Target, a nicotinamide-nucleotide adenylyltransferase from the Asgard group: MLCQMINYGIVSSEMMMRMRSVFVGRFQPIHKGHLYTVNQILEKDEELVIAIGSAQHSHTPNNPFSGGERVMQIKRALLDEKLPMDTIDVIPVPDINIHPLWIAHLSSLVPYFEKVYSHNPLVRRLVRDADITVGQTELLDRSEYSGKHIRRLIRQENPEWKSLVPEGVIAIIEEHNMDERIRQIGEVTLKK

Starting design, a 64-residue minibinder: SESALWLARFTRILPKGLRSVKEQVASGELNVSAEEVARTTREIIETFEPNNKALIEEERRAAQ

Folding the sequences together gives this model.
């Protein structure tokens, strides 16, 4: 009995290779609400894919940052949180026009996964319709944690957006003039 | 194995999605042409195969 229990400890270590989850979002930009969700997922699951939705869109009001720029921001946020980068992949996922095929589309781009987390009701419905587990997390209490709200504050030159965004991501946004891009897009959109 | 589960899931999910497309086109919820559906389906398959080549090869050998 006892020797088998010691060996089972070794077997348990091998079995930890099984659970991979996907967290789907646009991350325009990644914010502290997203990190709250990531930390909850990693308390439950061993490996995580952060899937960047609408990754092909850039330089628009709703999607000011490119997929690659979002990868840069997300990786910086994860590193600053001291999260295990060897168990987290950040993968861009471009849109497709036929949403009932979206789970097959996701599956073509990312490694095997057992569970999907998303705050988007359509994504959650599509996952459920594919008989894949929809993960559950608690949202951060502050209703201000949204990409739309943060982008609006940046457009208004209201520094409150910096309280909602991880420090390393703020640095990237300012160093690469990504905040100025949001303001410039707003000017062009208003004149049209 | 994980490879077998992944391949089986994909070969279930894609046809299920295509059936949903048919139903939604018939009901008017979705407005897409048959050509667009075929093109999108081909793109998904052509993305899946090379990204999962090792898993497909492993499952093919195991089935022998």
């Amino acid at each position: 009995m006892l020797c088998q229990m010691i060996n089972y400890g070794i077997v348990s270590s091998e079995m930890m290779m099984r659970m991979r989850s996907v967290f789907v979002g646009r991350f325009q930009p990644i914010h502290k609400g997203h990190l709250y969700t990531v930390n909850q997922i990693l308390e439950k699951d061993e490996e995580l894919v952060i899937a960047i939705g609408s990754a092909q869109h850039s330089h628009t009001p709703n999607n000011p940052f490119s997929g690659g720029e979002r990868v840069m921001q997300i990786k910086r946020a994860l590193l600053d949180e001291k999260l295990p980068m060897d168990t987290i992949d950040v993968i861009p996922v471009p849109d497709i026009n036929i949403h009932p095929l979206w789970i097959a589309h996701l599956s073509s781009l990312v490694p095997y996964f057992e569970k999907v987390y998303s705050h988007n009701p359509l994504v959650r419905r599509l996952v459920r319709d594919a008989d894949i587990t929809v993960g559950q997390t608690e949202l951060l209490d502050r209703s201000e944690y949204s990409g739309k709200h943060i982008r609006r504050l940046i457009r208004q030159e209201n520094p409150e957006w910096k309280s909602l965004v991880p420090e390393g991501v703020i640095a990237i946004i300012e160093e690469h003039n990504m905040d100025e891009r949001i303001r410039q897009i707003g000017e062009v959109t208003l004149k049209k | 194995s994980e490879s077998a589960l992944w391949l089986a899931r994909f070969t279930r999910i894609l046809p299920k999605g295509l059936r949903s497309v048919k139903e939604q086109v018939a009901s008017g919820e979705l407005n897409v042409s048959a050509e667009e559906v075929a093109r999108t389906t081909r793109e998904i398959i052509e993305t899946f195969e090379p990204n999962n080549k090792a898993l497909i090869e492993e499952e093919r050998r195991a089935a022998q």

The site centered on the target helix from H99 to L109, where hydrophobic residues such as L101 lay alongside the small side chains of A104, S107 and S108. One flanking loop supplied I98, the other P111, Y112 and F113, and the charged target residues R20, E114 and D131 lined the rim. The binder covered this surface with two helices joined by a loop. All structures and outcomes here were computed rather than measured, so read every effect on binding as a prediction.

## Variant 1: R9A/I13S

R9A/I13S, both in binder helix 1, was predicted to impair binding. R9 had lain against target Y112 and I132, hydrogen bonded to the F113 backbone and formed a salt bridge with E114; alanine kept only the Y112 contact. I13 had covered target I103 and A104, which the small, polar serine only grazed. Either truncation could have been costly, and the starting sequence remained the working design.

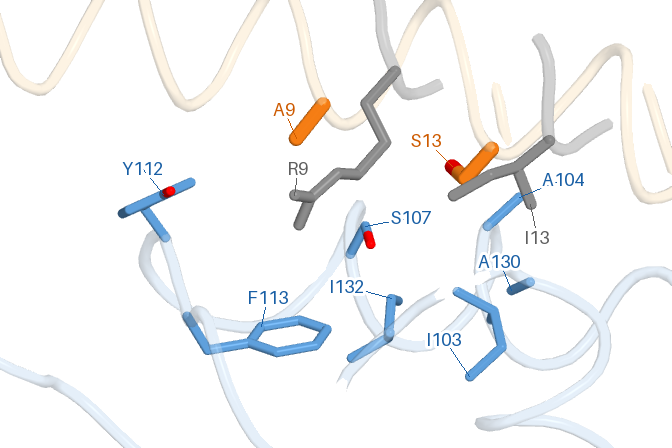
R9A/I13S near target I103, A104, Y112 and F113, with old side chains gray, new ones orange and target residues blue. These views use one predicted model apiece and draw its polar contacts as dashes; some don't hold up in repeat predictions, and the text doesn't count them.

## Variant 2: R9Q/V21T

With R9Q/V21T in helix 1, computed binding went up. Q9 gave up target E114 and I132 but, unlike alanine, kept the bond to the F113 backbone, suggesting that the salt bridge was dispensable. T21 retained valine's contact with target I98 and let go of P100 and L101. Binder W6 also gained hydrogen bonds to the target backbone at S107 and V110. The gain could not be assigned to either mutation, and both entered the working design.

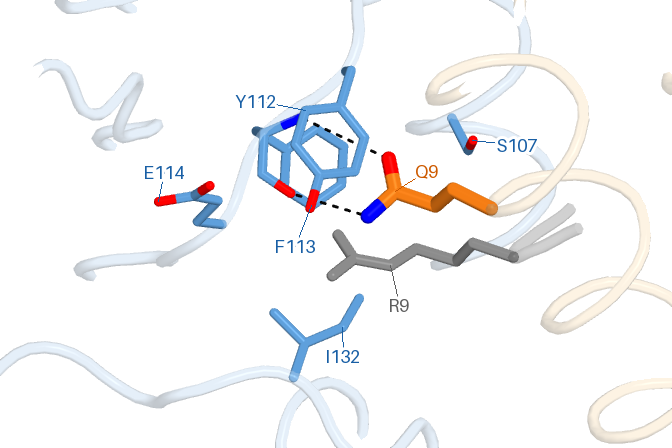
R9Q beside target Y112, F113, E114 and I132.

## Variant 3: Q9K/T47R

Predicted affinity fell with Q9K/T47R. Lysine preserved glutamine's contacts with target Y112 and F113. In helix 2, R47 stayed against target S108 and L109 and added hydrogen bonds to H105 and S108. These contacts did not explain the decline, although neighboring binder I44 lost target L101, and partly burying a charge could have cost more than the new bonds returned.

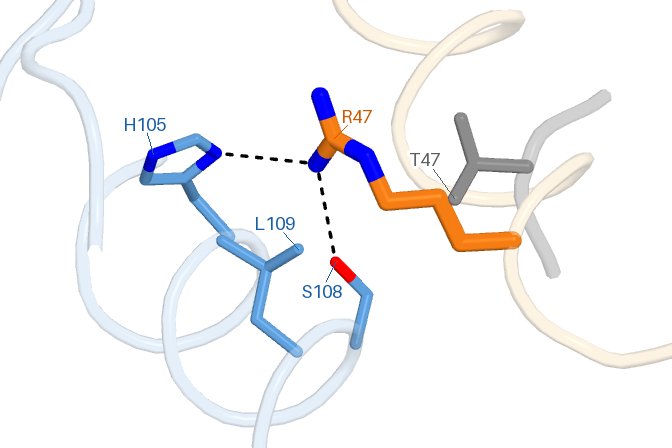
T47R near target H105, S108 and L109, with the old binder overlaid on the new pose.

## Variant 4: V37R/F48Y

The helix 2 variant V37R/F48Y was expected to be a much weaker binder. V37 had made a hydrophobic contact with target I98, which the long, charged arginine hardly engaged. Y48 stayed on target S108 and gained a hydrogen bond to its backbone. Poorer packing around I98 seemed the likelier cause, though the tyrosine hydroxyl may have carried a cost of its own.

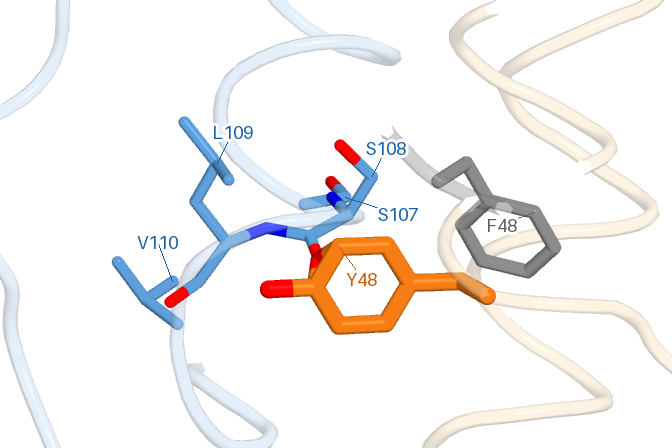
F48Y beside target S107, S108, L109 and V110.

## Variant 5: I44K/T47Q

Computed binding went down sharply with I44K/T47Q. From helix 2, I44 had spanned target L101, A104 and H105. Lysine hydrogen bonded to H105 and S108 but left the two nonpolar partners, while Q47 lost threonine's fit against target S108 and L109. As in variant 3, new hydrogen bonds from a long cation apparently made a poor substitute for compact packing.

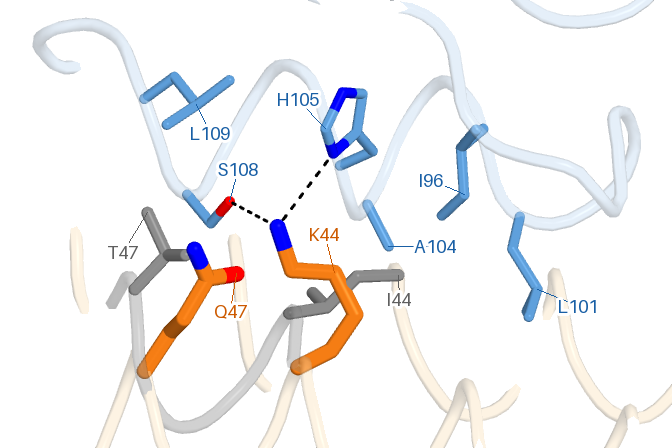
I44K/T47Q facing target L101, A104, H105, S108 and L109.

## Variant 6: L14N/T21S

L14N/T21S was predicted to diminish binding severely. In the working design, these helix 1 positions rested on target A104 and I98, respectively. The variant could not be placed reliably on the target, so its contacts were unknown. Both mutations removed nonpolar surface, which may have weakened the interface or the binder's own fold.

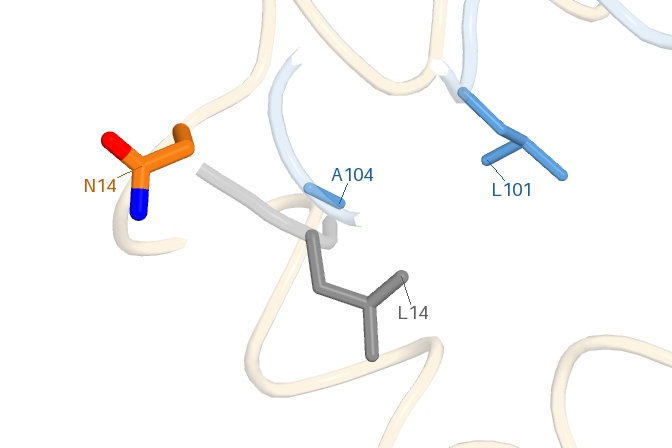
L14N near target L101 and A104, with the variant overlaid on the earlier design's pose.

## Variant 7: L14A/I44L/F48L

Predicted affinity fell steeply for L14A/I44L/F48L. A14 scarcely reached target A104, L44 kept A104 but lost L101 and H105, and L48 had no lasting contact where phenylalanine had covered target S108. A new hydrogen bond from binder E36 to target N97 did not compensate. All three replacements were nonpolar, so size and shape probably mattered along with hydrophobicity.

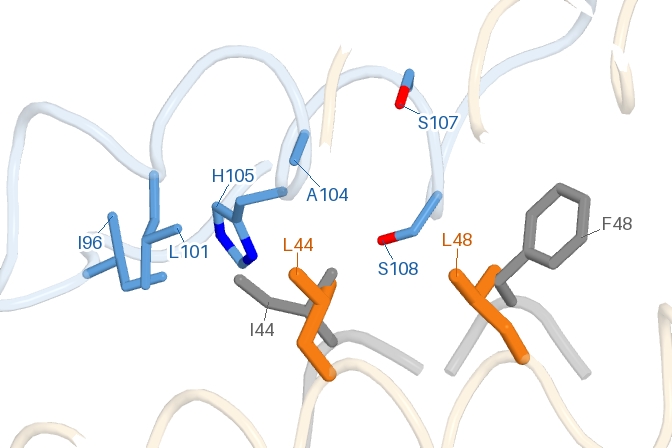
I44L/F48L opposite target L101, A104, H105 and S108.

## Variant 8: L5F/R12L

L5F/R12L in helix 1 was predicted to impair binding. The larger F5 kept target Y112 and reached target M5, but leucine could not replace the hydrogen bond from R12 to the target A130 backbone. Binder W6 also lost both of its bonds to the target backbone, and binder Q9 slipped off Y112. Those losses plausibly outweighed the added hydrophobic contact.

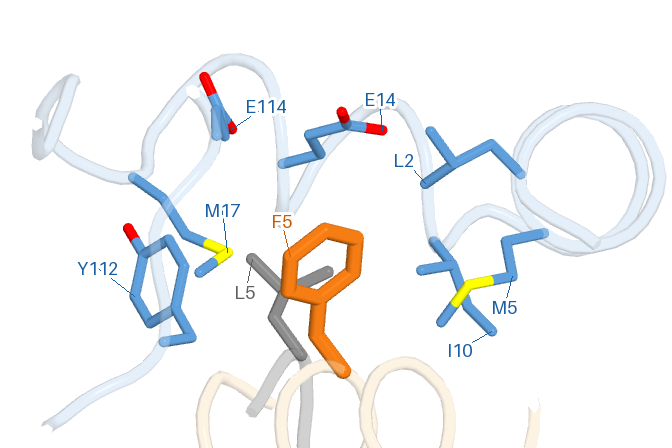
L5F near target M5 and Y112, with the old binder overlaid on the new pose.

## Variant 9: Q24E/A34P/R42A

Q24E/A34P/R42A was predicted to improve binding. In helix 1, Q24 had only brushed target P100, whereas E24 hydrogen bonded to target H99, a natural partner for a carboxylate. Positions 34 and 42 in helix 2 made no persistent target contact before or after. The new bond was the most visible explanation, but proline's rigidity or the shift in net charge could also have contributed. All three mutations joined the working design.

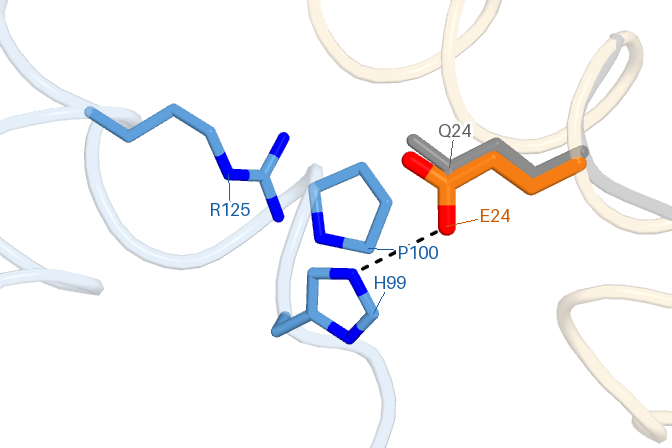
Q24E beside target H99, P100 and R125.

## Variant 10: W6N/Q9T

With W6N/Q9T, computed binding went down. W6 had rested on target V110 and P111 and bonded to the S107 and V110 backbone, while the much smaller asparagine touched only Y112. T9 lost the bond to target F113 and most of its Y112 contact. Both side chains were probably too short to reach the target backbone from helix 1.

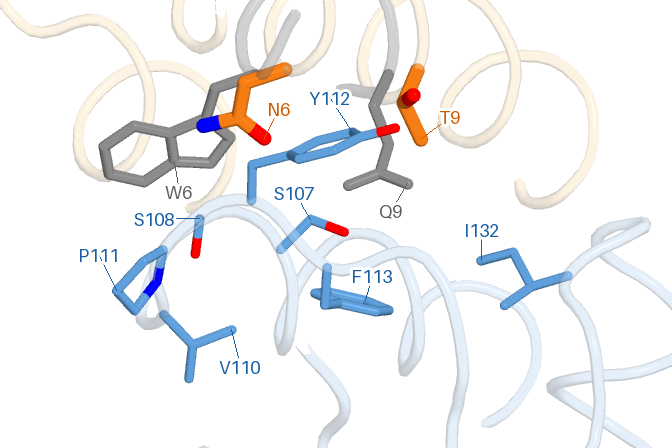
W6N/Q9T near target S107, V110, P111, Y112 and F113.

## Variant 11: W6R/S27D

W6R/S27D was expected to give a far weaker binder. No dependable pose emerged, so the new contacts could not be read. Because binder S27 had no stable target contact, suspicion fell on replacing the flat, rigid indole next to target V110 and P111 with a flexible cation. Aspartate might also have destabilized the end of helix 1.

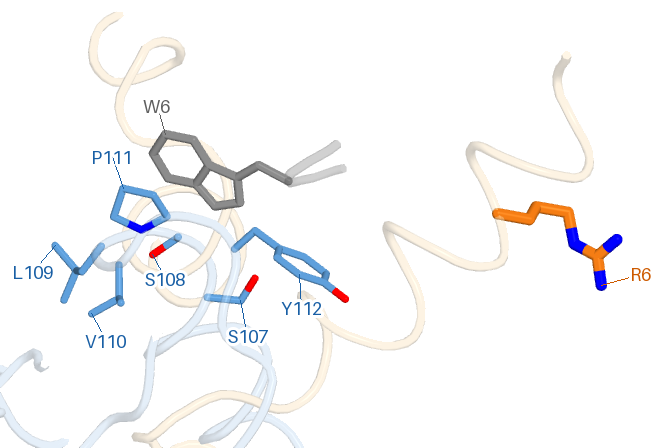
W6R near target S107, V110 and P111, with the variant overlaid on the earlier design's pose.

## Variant 12: T21V/E24Q

Predicted affinity fell when T21V/E24Q restored two starting residues. V21 contacted target P100 and L101 in place of I98, and Q24 lost the hydrogen bond to target H99. Binder Q9, P34 and A42 were still present, so the result suggested that T21, E24 or both contributed to the working design, without separating them.

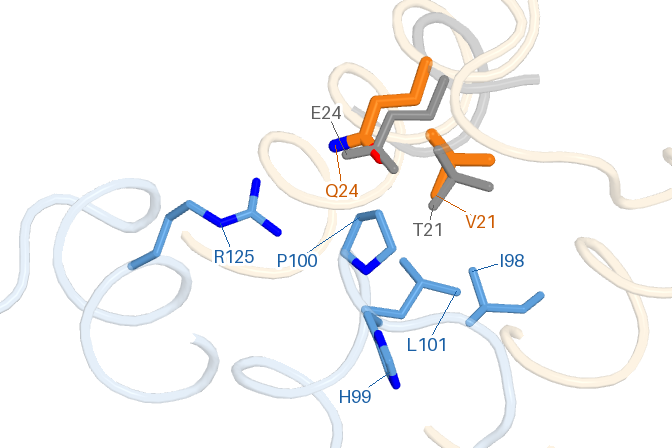
T21V/E24Q beside target I98, H99, P100 and L101.

## Variant 13: I13R/L14A/N51E

I13R/L14A/N51E was predicted to impair binding greatly. I13 and L14 had together covered target I103 and A104, while N51 in helix 2 had bonded to the target S108 backbone. The variant's placement was too uncertain to assign contacts. A charge on the nonpolar patch, a cavity beside it and the loss of an amide donor were all plausible causes.

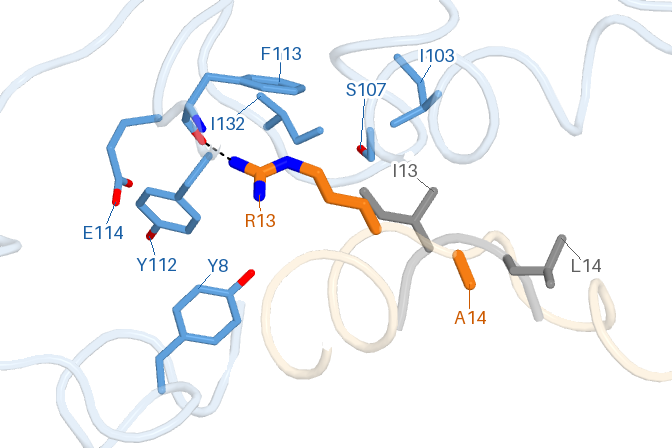
I13R/L14A with target I103, S107, Y112, F113 and I132.

## Variant 14: Q9A/I13L

Computed binding dropped a long way with Q9A/I13L. Alanine lost both target Y112 and the F113 backbone bond. Leucine kept target I103 but traded A104 for I132, and binder N51 lost its bond to target S108. Moving a branch point thus seemed to alter the fit, though its cost could not be separated from that of removing the glutamine.

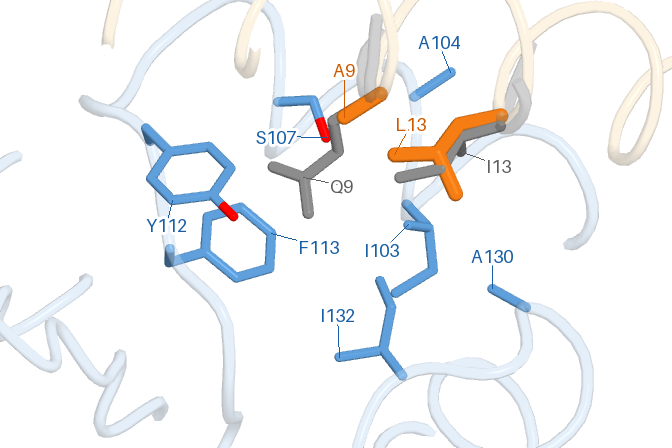
Q9A/I13L near target I103, A104, Y112, F113 and I132.

## Variant 15: L5R/E24D/V32S

L5R/E24D/V32S was predicted to diminish binding substantially. R5 kept target Y112 and added M17. D24 had glutamate's charge but was a methylene shorter, and it lost the bond to target H99. In the binder loop, serine gave up most of V32's contact with target I98. Lost reach and lost hydrophobic cover were both reasonable explanations, as was the new charge at position 5.

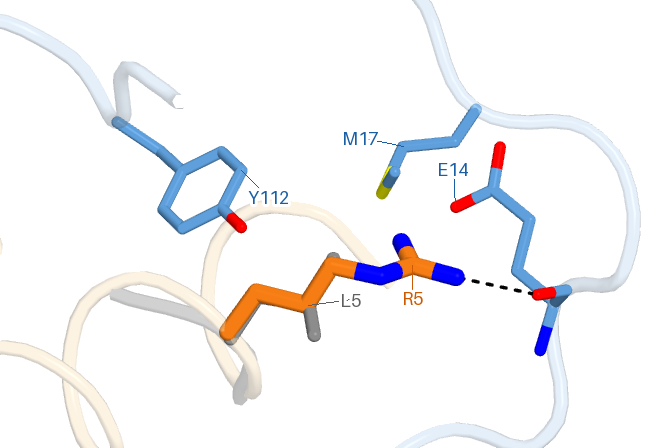
L5R near target E14, M17 and Y112, with the old binder overlaid on the new pose.

## Variant 16: R12D/T21V

R12D/T21V was expected to be a weaker binder. Aspartate lost arginine's bond to the target A130 backbone and may have been repelled by nearby target D131. V21 again exchanged target I98 for P100 and L101. Each change echoed an earlier decline, in variants 8 and 12 respectively, and neither was kept.

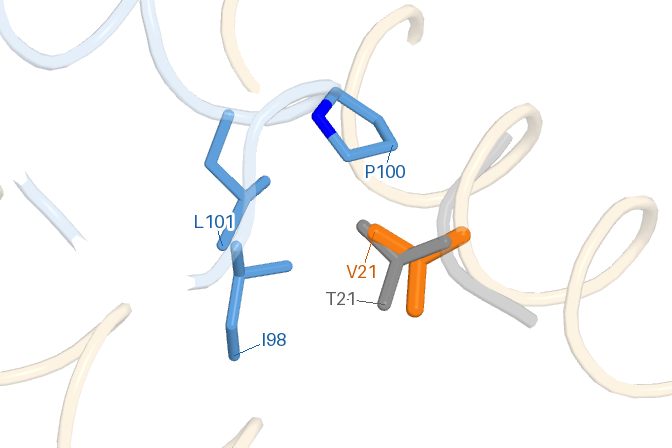
T21V beside target I98, P100 and L101.

## The final design

The best design overall was variant 9: SESALWLAQFTRILPKGLRSTKEEVASGELNVSPEEVARTTAEIIETFEPNNKALIEEERRAAQ

It carried R9Q/V21T/Q24E/A34P/R42A. Its predicted affinity was far above that of the start, and its interface was modeled with confidence.

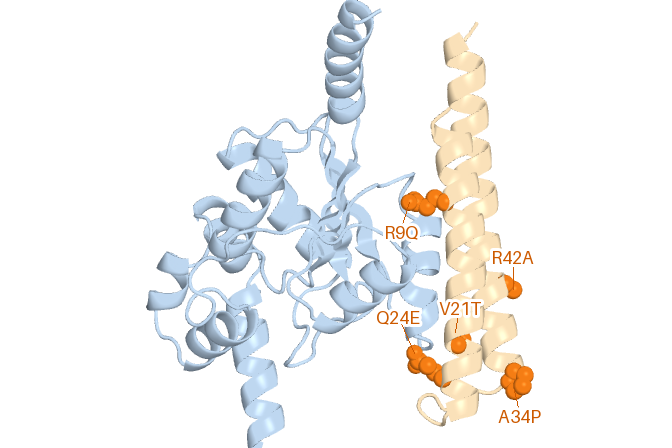
The final complex, with the target pale blue, the binder pale orange and side chains that differ from the start as orange spheres.

## What this target wants

The predictions favored a closely fitted, mostly nonpolar face over the target helix. Binder I13 and L14 covered the target I103/A104 patch, binder I44 spanned L101, A104 and H105, and binder F10, T47 and F48 lay along S107 to L109. Compact, branched side chains at binder positions 21, 32, 37 and 40 surrounded target I98.

Around that center, the models preferred hydrogen bonding groups with enough reach: binder W6 to the target backbone at S107 and V110, Q9 to that of F113, R12 to that of A130, and E24 to target H99.

They disfavored variants that put long cations at binder positions 6, 13, 37, 44 or 47, shrank W6, Q9, L14, E24 or V32, replaced R12, or exchanged I13 or I44 for leucine. Extra hydrogen bonds in the center did not rescue predicted binding when packing was lost. Because every variant combined mutations, these position preferences remained inferences, but together they favored preserving the central shape and tuning the polar contacts at its edges.